The target was WAPL (Wings apart-like protein regulation of heterochromatin) from Andropogoneae.

Target sequence: MEAEEYGEMMESVDEVTFALDELRPAAQKRTRRASLLALRGICASAERRRVLRSQGLVQQIIDAILVLDIDDPPCAIAAGALLFVLASDVSTS

Starting antibody Fv: VH: QVQLQQSGAELVKPGASVKLSCKASGYASTTPYSYWVKQRPGQGLEWIGEITIPRDKTNFNEKFKSKATLTVDKSSSTAYMQLSSLTSEDSAVYYCTRGIVLDYWGQGTLVTVSA VL: DIQMTQSPASLSVSVGETVTITCRASENVGKYLAWYQQKQGKSPQLLVYAVSILADGVPSRFSGSGSGTQYSLKINSLQSEDFGSYYCQHSYTEPITFGGGTKLEIK

Computed backbone of the complex, before any changes:
């Protein structure tokens, strides 16, 4: 793997893991919307989704959403949009 | 496929300390949380605490706050737990686990505290 | 701390039977409920998370259900590889706590 590609991969991994830390079940609920929106932004790029999938992070994002007890409409919309985008890559399996 | 590899068994004397390690590889190495769980022989599971890897933030079960110290070496994807002032009550298997839903588990490290 | 009270503590059953293990939380834990299987001499393995979602590779004879403070793990048509111990676990608040376990033995 070329150094430039490795650096871009690690940047995407770092961004996702920071956002996931704020979505864990024991974390504060007030940061959920910002974290879900950050993940949606990261996952909007097909290139970044492929990197995250190769690192096993797509499943971690899905798991984080599925365990959340979301009762806030903006969070629900962000979570739904994120799940839709991640499911749209079915053909990349 | 082993994605969490724990350090080998420890036989130690009361009053000593021990440092256990847990090296993540593959998909486990990108998960943001590292947890530690205690299981005494023939007993259930107790959560010791966690360290969030992006921020090095620790949270502990109150029972273990003065017993355990958690650290992470991000460059080697290795989590550590140090147990201090060991007594026979600390004789157990210690598991590391990772993932949003604790889907990665190490093989366990047996610690035996014996005079 | 949220206490997880699991029942039964042990159960002796035959292959092919249907088993239900229950878990009561001292407070509402919502969707933050998981089940683990531990075979003798092995590490725990995730079976179910978010109450009812099967972990990857878990056979469909396992199912989870419940809400609020009452949760169940059901094993239909028990197989020989299903014997071992089962633990519920909440992740609603810290500390994360496990149930006391249910040991499932061959009759």
């Amino acid at each position: 793997m070329e150094a430039e590609e490795y650096g871009e991969m690690m940047e995407s991994v770092d961004e996702v893991t920071f956002a996931l830390d704020e979505l864990r079940p024991a974390a504060q609920k007030r940061t959920r919307r910002a974290s879900l929106l950050a993940l949606r932004g990261i996952c909007a790029s097909a290139e970044r989704r492929r990197v995250l999938r190769s690192q096993g992070l797509v499943q971690q994002i899905i798991d984080a959403i599925l365990v959340l007890d979301i009762d806030d409409p903006p969070c629900a919309i962000a979570a739904g949009a994120l799940l839709f985008v991640l499911a749209s890559d079915v053909s990349t399996s | 496929q082993v994605q969490l590899q724990q350090s080998g068994a420890e036989l130690v004397k009361p009053g000593a300390s021990v440092k256990l390690s847990c090296k993540a590889s593959g998909y486990a190495s990108t998960t943001p949380y590292s947890y530690w769980v205690k299981q005494r022989p023939g007993q259930g599971l107790e959560w010791i605490g966690e360290i969030t890897i992006p921020r090095d933030k620790t949270n502990f079960n109150e029972k273990f706050k003065s017993k355990a110290t958690l650290t992470v070496d991000k460059s080697s994807s290795t989590a550590y737990m140090q147990l201090s002032s060991l007594t026979s009550e600390d004789s157990a298997v210690y598991y590391c686990t990772r993932g949003i839903v604790l889907d990665y588990w190490g093989q366990g490290t047996l610690v035996t505290v014996s005079a | 701390d949220i206490q997880m009270t699991q029942s039964p503590a042990s159960l002796s059953v035959s292959v092919g039977e249907t088993v239900t293990i229950t878990c009561r939380a001292s407070e509402n834990v919502g969707k933050y409920l998981a089940w683990y299987q531990q075979k003798q001499g092995k590490s725990p393995q995730l079976l179910v998370y978010a109450v009812s979602i099967l972990a990857d590779g878990v056979p469909s004879r396992f199912s989870g259900s419940g809400s609020g403070t009452q949760y169940s793990l059901k094993i239909n048509s028990l197989q020989s590889e299903d014997f071992g111990s089962y633990y519920c676990q909440h992740s609603y608040t810290e500390p994360i706590t496990f149930g006391g376990g249910t040991k499932l033995e061959i009759k």

All structures and effects on binding described here were predicted by computation, and none was tested in the laboratory.

Round 1 made the swap L33F in the light chain (LC; the heavy chain is HC, and each is numbered sequentially). LC Leu33, in CDR-L1, had no lasting contact with the target. Computed binding was essentially unchanged. The phenylalanine did not engage the target either, which probably explained the indifference, and the starting design remained the template for further swaps.

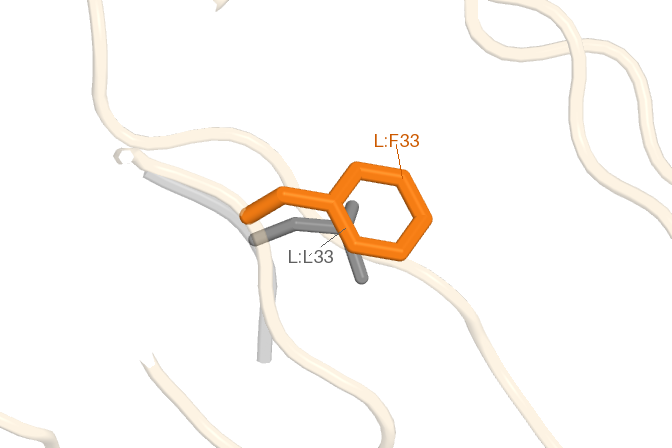
LC L33F, with the old side chain gray and the new one orange; target residues, blue in other close-ups, are too distant to appear. Each close-up shows one of several predicted models, with close polar atoms joined by dashes; a bond that most other predictions lack is treated as absent in the text.

Round 2 combined HC P32G/P54L/R55M with LC Y32D. The two prolines lay against target Leu20, Thr17 and Phe18, HC Arg55 formed salt bridges with target Asp21 and Glu22, and LC Tyr32 hydrogen-bonded to target Arg32 and the Asp69 backbone. The set was predicted to impair binding severely. No reliable binding arrangement emerged. Losing the salt bridges and putting an acid near target Asp69 were plausible causes, though neither was isolated.

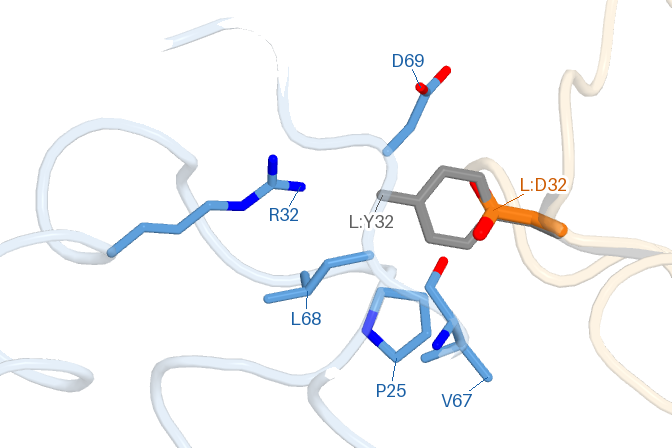
LC Y32D, overlaid on the template's pose, with target Pro25, Arg32 and Val67 to Asp69.

Round 3 tried HC T31S/R55Q/G99L/V101M. HC Thr31 touched target Gln60 and HC Arg55 paired with the two target acids, while in CDR-H3, Gly99 grazed target Gln60 and Val101 met target Asp63. By the model, this variant was far less likely to bind. It could not be placed with confidence, perhaps because glutamine lacked arginine's charge or leucine crowded the loop.

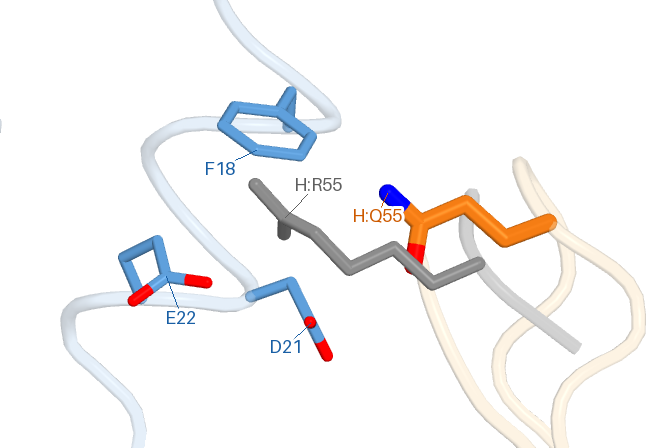
HC R55Q beside target Phe18, Asp21 and Glu22.

Round 4 introduced HC Y33F/T52I/P54V and LC Y49H. HC Tyr33 and Thr52 rested against target Asp21 and Arg24, the tyrosine also hydrogen-bonding to the target's Leu20 backbone. HC Pro54 covered target Thr17 and Phe18. LC Tyr49, a framework residue, hydrogen-bonded to target Asp63 and touched Leu66 and Val67. Computed binding went up, and this became the template.

HC Phe33 kept the ring's packing, HC Ile52 stayed against target Asp21, and HC Val54 added target Asp14. LC His49 still touched target Asp63. Both tyrosine hydrogen bonds were gone, so a better nonpolar fit along the target helix may have outweighed them, but no single swap could be credited.

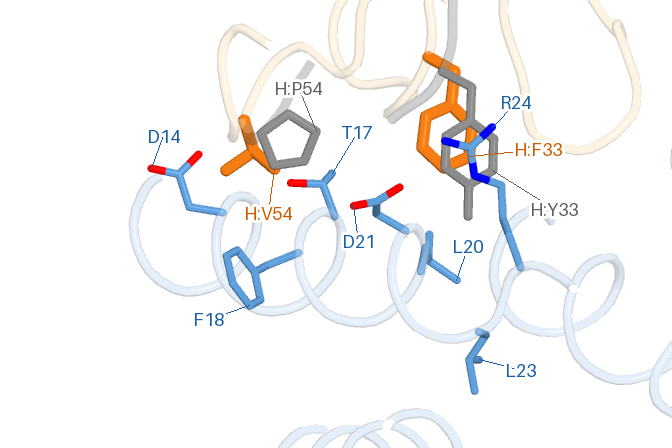
HC Y33F/P54V with target Asp14, Thr17, Phe18, Leu20, Asp21 and Arg24.

Round 5 made one swap in CDR-L3, LC Y92L, where the tyrosine only brushed target Pro25. It was predicted to improve binding and was carried forward. The leucine settled against that proline. A compact, branched side chain probably fitted the proline's nonpolar ring more easily than a long, rigid aromatic one.

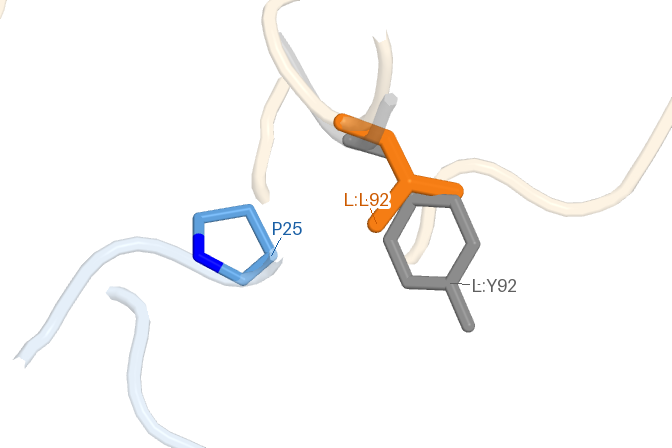
LC Y92L next to target Pro25.

Round 6 tested HC F33Q/G99Y. HC Phe33 lay over target Asp21 and Arg24, and HC Gly99 was just within reach of target Gln60. The pair was expected to hurt badly. The model found no dependable complex, possibly because a flat packing surface had been removed while a large ring was forced into a glycine's space.

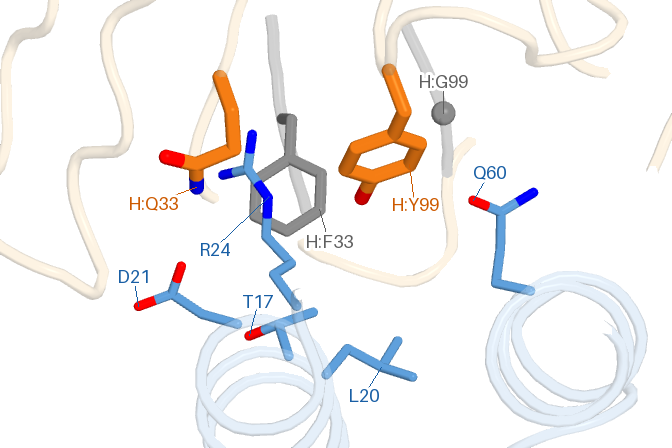
HC F33Q/G99Y, overlaid on the template's pose, with target Thr17, Leu20, Asp21, Arg24 and Gln60.

Round 7 brought together HC F33G/V54P/D103K and LC P95S. HC Phe33 covered target Asp21 and Arg24, HC Val54 met target Asp14 and Phe18, and HC Asp103 hydrogen-bonded to target Gln60 near the like-charged Asp63. LC Pro95 made no persistent contact. Computed binding went down steeply, with no trustworthy pose. Lysine might have relieved the repulsion, but any benefit was apparently swamped by the other changes, including loss of the ring.

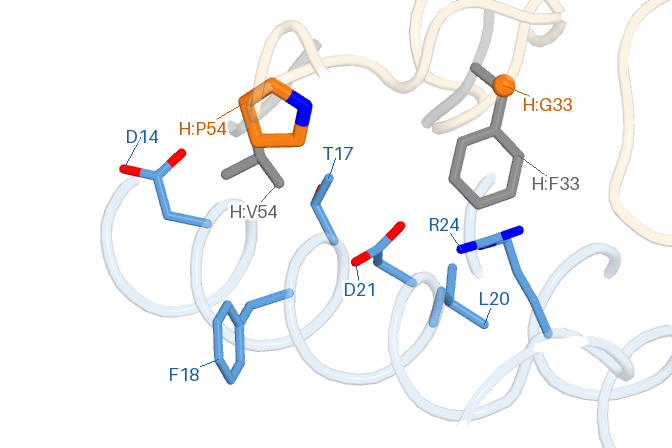
HC F33G/V54P with target Asp14, Thr17, Phe18, Leu20, Asp21 and Arg24.

Round 8 examined LC K31R in CDR-L1. The lysine hydrogen-bonded to the backbone of target Leu66 and leaned on Val67. The variant was about as likely to bind, by the model, and the template stayed as it was. Arginine kept both contacts and added a hydrogen bond to the target's Leu68 backbone. Such a bond may gain little when water can serve as an equally good partner.

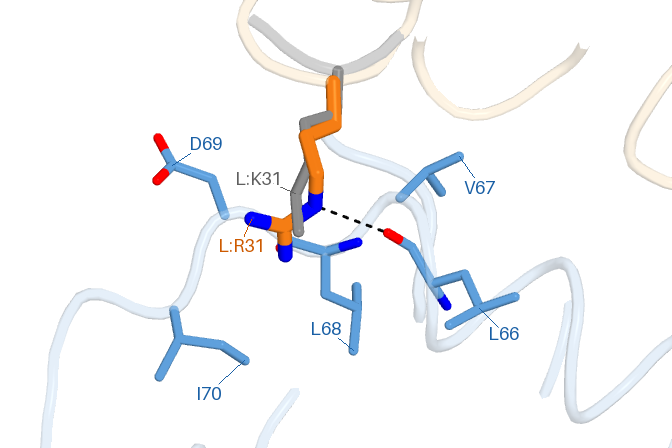
LC K31R alongside target Leu66 to Ile70.

Round 9 paired HC F33L with LC K31P, replacing the ring over target Asp21 and Arg24 and the lysine that reached the target's Leu66 backbone. A large impairment of binding was predicted. No convincing complex remained to inspect. Proline could not donate the lysine's hydrogen bond and may have bent its loop, while leucine lacked a flat face; either could have been responsible.

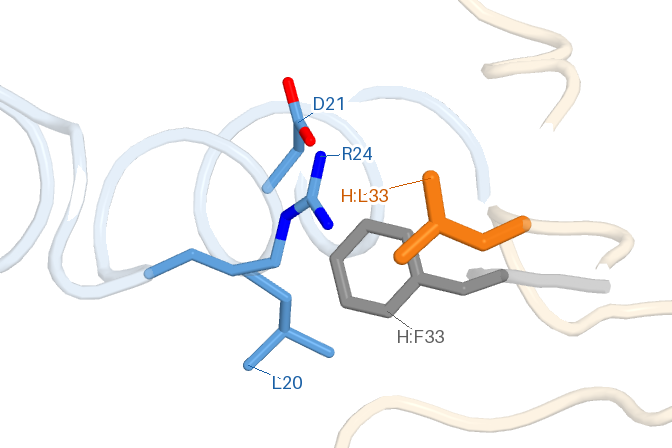
HC F33L near target Leu20, Asp21 and Arg24.

Round 10 made HC R55Q/I100M. HC Arg55 touched target Phe18 and bridged to Asp21 and Glu22. HC Ile100 sat among target Leu20, Gln60, Asp63 and Ala64, with its backbone hydrogen-bonded to that glutamine. These swaps were expected to hurt greatly. The antibody shifted, and HC Gln55 scarcely reached the target. HC Met100 kept the packing and added target Leu23, but lost the backbone bond. The missing salt bridges were a likely cause, consistent with rounds 2 and 3.

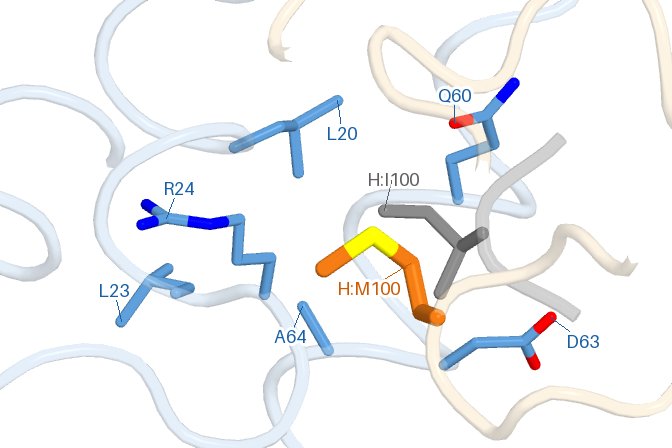
HC I100M among target Leu20, Leu23, Arg24, Gln60, Asp63 and Ala64.

Round 11 combined HC I100Y with LC K31R. The isoleucine spanned two target helices, touching Leu20 on one and Gln60, Asp63 and Ala64 on the other, while the lysine held target Leu66 and Val67. By the model, the variant was more likely to bind, and both swaps entered the template. HC Tyr100 kept the backbone bond to target Gln60 and extended its packing to Arg24; LC Arg31 repeated the lysine's contacts. Since K31R alone had been neutral, the tyrosine probably supplied the gain by covering more of the surface between the helices.

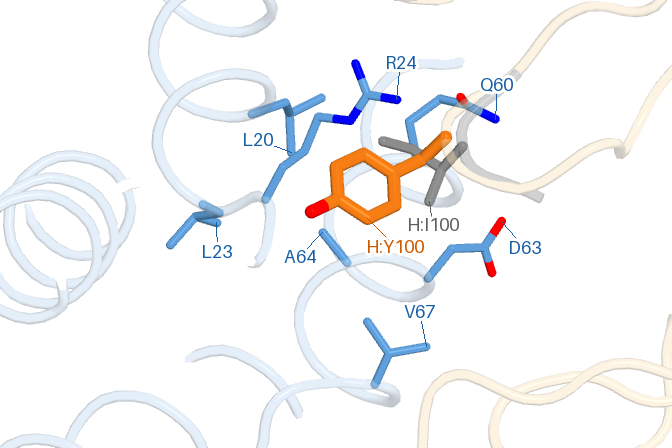
HC I100Y with target Leu20, Arg24, Gln60, Asp63, Ala64 and Val67.

Round 12 enlarged the CDR-H1 ring that rested on target Asp21 and Arg24, through HC F33W. Computed binding fell sharply. Tryptophan gained contact with target Leu20 and a hydrogen bond to Asp21, but HC Thr30 lost target Val13, and HC Pro32 lost target Leu20 and Gln60. The bigger ring seemed to win its own contacts by displacing its neighbors in the loop.

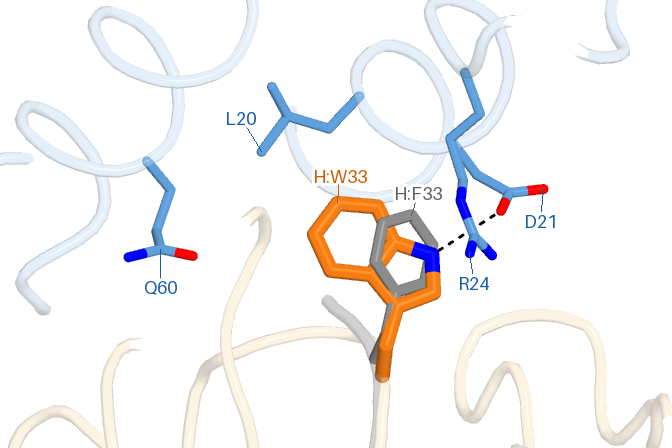
HC F33W with target Leu20, Asp21, Arg24 and Gln60.

Round 13 tried HC E50L/G99V/Y100T with LC S91E. HC Glu50 formed a salt bridge with target Arg24, and HC Tyr100 spanned the helices. HC Gly99 and LC Ser91 only skimmed target Gln60 and Pro25, respectively. The combination was predicted to impair binding heavily, and its placement was uncertain. Removing a charge partner, shrinking the tyrosine and filling the glycine site could each have contributed.

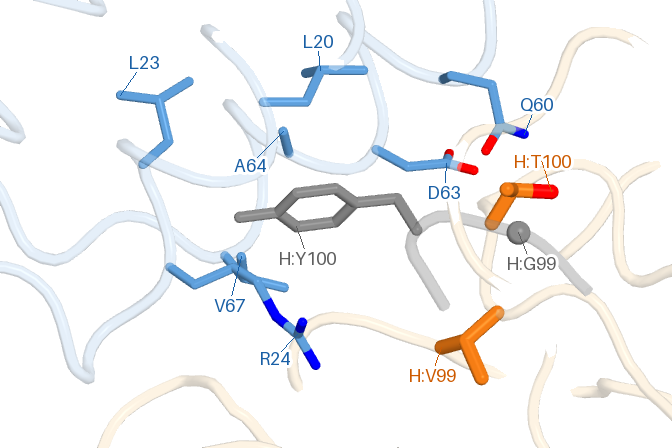
HC G99V/Y100T, overlaid on the template's pose, with target Leu20, Arg24, Gln60, Asp63 and Ala64.

Round 14 restored starting residues through HC Y100I and LC R31K/H49Y/L92Y. In the template, HC Tyr100 reached target Arg24, LC Arg31 held target Leu66 and Val67, LC His49 touched target Asp63 and Leu66, and LC Leu92 met target Pro25. The model rated this variant much less likely to bind. HC Ile100 fell short of target Arg24, LC Tyr92 hardly met target Pro25, and HC Asp103 lost its bond to target Gln60. LC Tyr49 regained its hydrogen bond to target Asp63, apparently too little to offset undoing the packing gained in rounds 5 and 11.

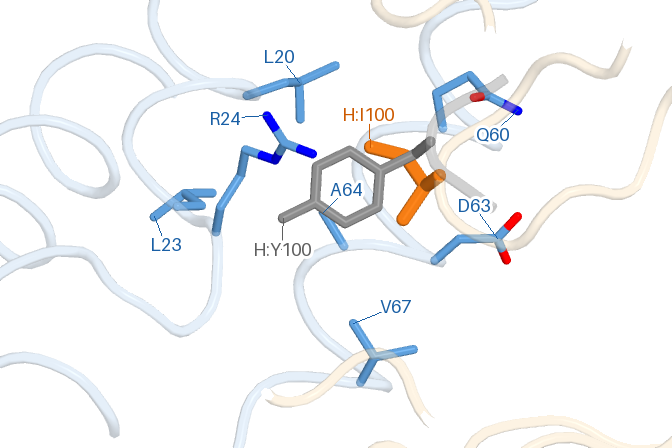
HC Y100I amid target Leu20, Arg24, Gln60, Asp63, Ala64 and Val67.

Round 15 altered CDR-H2 with HC E50F/V54H. The glutamate paired with target Arg24, and the valine lay on target Asp14, Thr17 and Phe18. Computed binding dropped a long way. HC Phe50 touched the arginine but could not balance its charge, and HC His54 met target Val13 and Thr17 while losing Asp14 and Phe18. The broken salt bridge, the altered packing or both probably accounted for the drop.

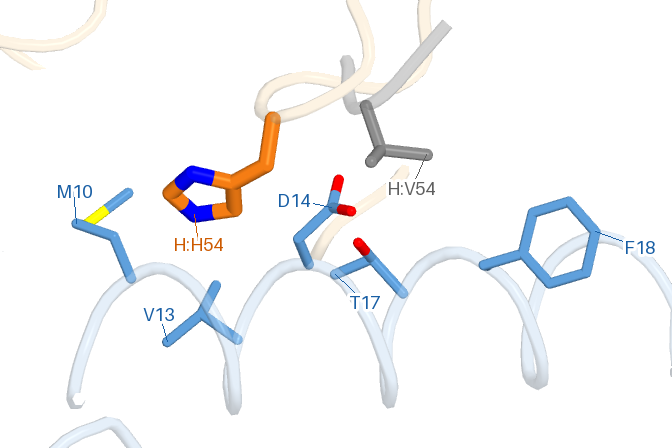
HC V54H with target Met10, Val13, Asp14, Thr17 and Phe18.

Round 16 joined HC Y27Q/I52L to LC Y32V/A50G. HC Tyr27 covered target Gln55 and Gly56, HC Ile52 touched target Asp21, LC Tyr32 met target Pro25 and Val67, and LC Ala50 met target Leu66 and Val67. Together the swaps were expected to hurt considerably. The antibody moved, leaving HC Gln27 and LC Val32 with only glancing contacts, although HC Leu52 added target Arg24 and the LC Gly50 backbone bonded to target Asp69. The two tyrosines may have braced opposite ends of the interface.

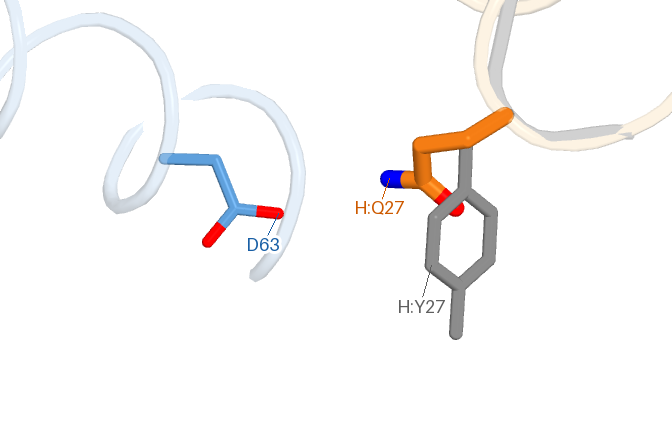
HC Y27Q near target Asp63, with the template overlaid on the variant's pose.

Round 17 tested HC G99L alone, at a CDR-H3 position that made only marginal contact with target Gln60. It was predicted to impair binding drastically, and no credible pose was found. Glycine probably provided room or a backbone shape that the loop needed. That would also fit rounds 3, 6 and 13, which each put a larger residue here.

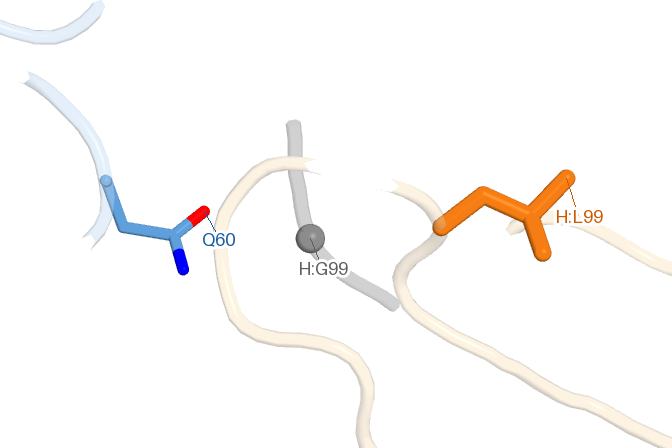
HC G99L, overlaid on the template's pose, with target Gln60.

The best design overall was the template from round 11, carrying HC Y33F/T52I/P54V/I100Y and LC K31R/Y49H/Y92L. By the model, it was far more likely to bind than the starting antibody, and its interface was predicted with confidence.

Final sequence: VH: QVQLQQSGAELVKPGASVKLSCKASGYASTTPFSYWVKQRPGQGLEWIGEIIIVRDKTNFNEKFKSKATLTVDKSSSTAYMQLSSLTSEDSAVYYCTRGYVLDYWGQGTLVTVSA VL: DIQMTQSPASLSVSVGETVTITCRASENVGRYLAWYQQKQGKSPQLLVHAVSILADGVPSRFSGSGSGTQYSLKINSLQSEDFGSYYCQHSLTEPITFGGGTKLEIK

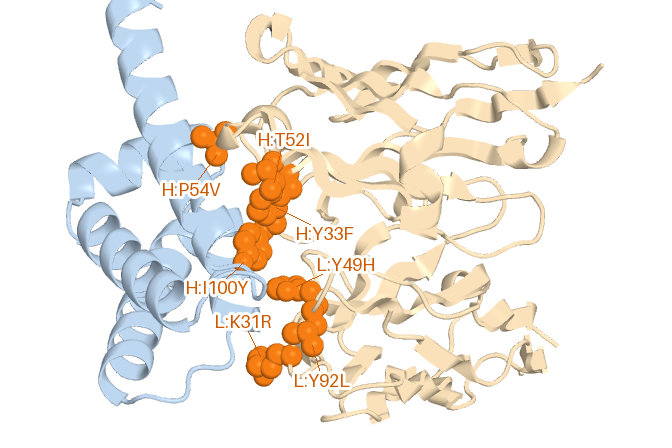
The whole final complex, with the target pale blue, the antibody pale orange and side chains that differ from the start as orange spheres.

The predictions favored a binder that laid well-fitted side chains across two target helices, with charged partners alongside. At the center, they preferred tyrosine at HC 100, reaching from target Leu20 and Arg24 to Asp63 and Ala64, with glycine before it at HC 99. At HC 33 they favored a single aromatic ring over target Asp21 and Arg24. An acid at HC 50 matched target Arg24, arginine at HC 55 matched target Asp21, and branched nonpolar residues suited HC 52 and 54, although these four positions were only changed in combinations. Toward the edges, the predictions favored leucine at LC 92 against target Pro25, accepted lysine or arginine at LC 31, and gave less direct support to tyrosines at HC 27 and LC 32.

The clearest things to avoid, by the model, were bulk at HC 99 and tryptophan at HC 33. Combinations that removed the HC 33 ring or the charge at HC 50 or 55 also fared poorly. An extra hydrogen bond was not enough to raise computed binding, which seemed to depend more on side chains that fitted the target without disturbing their neighbors.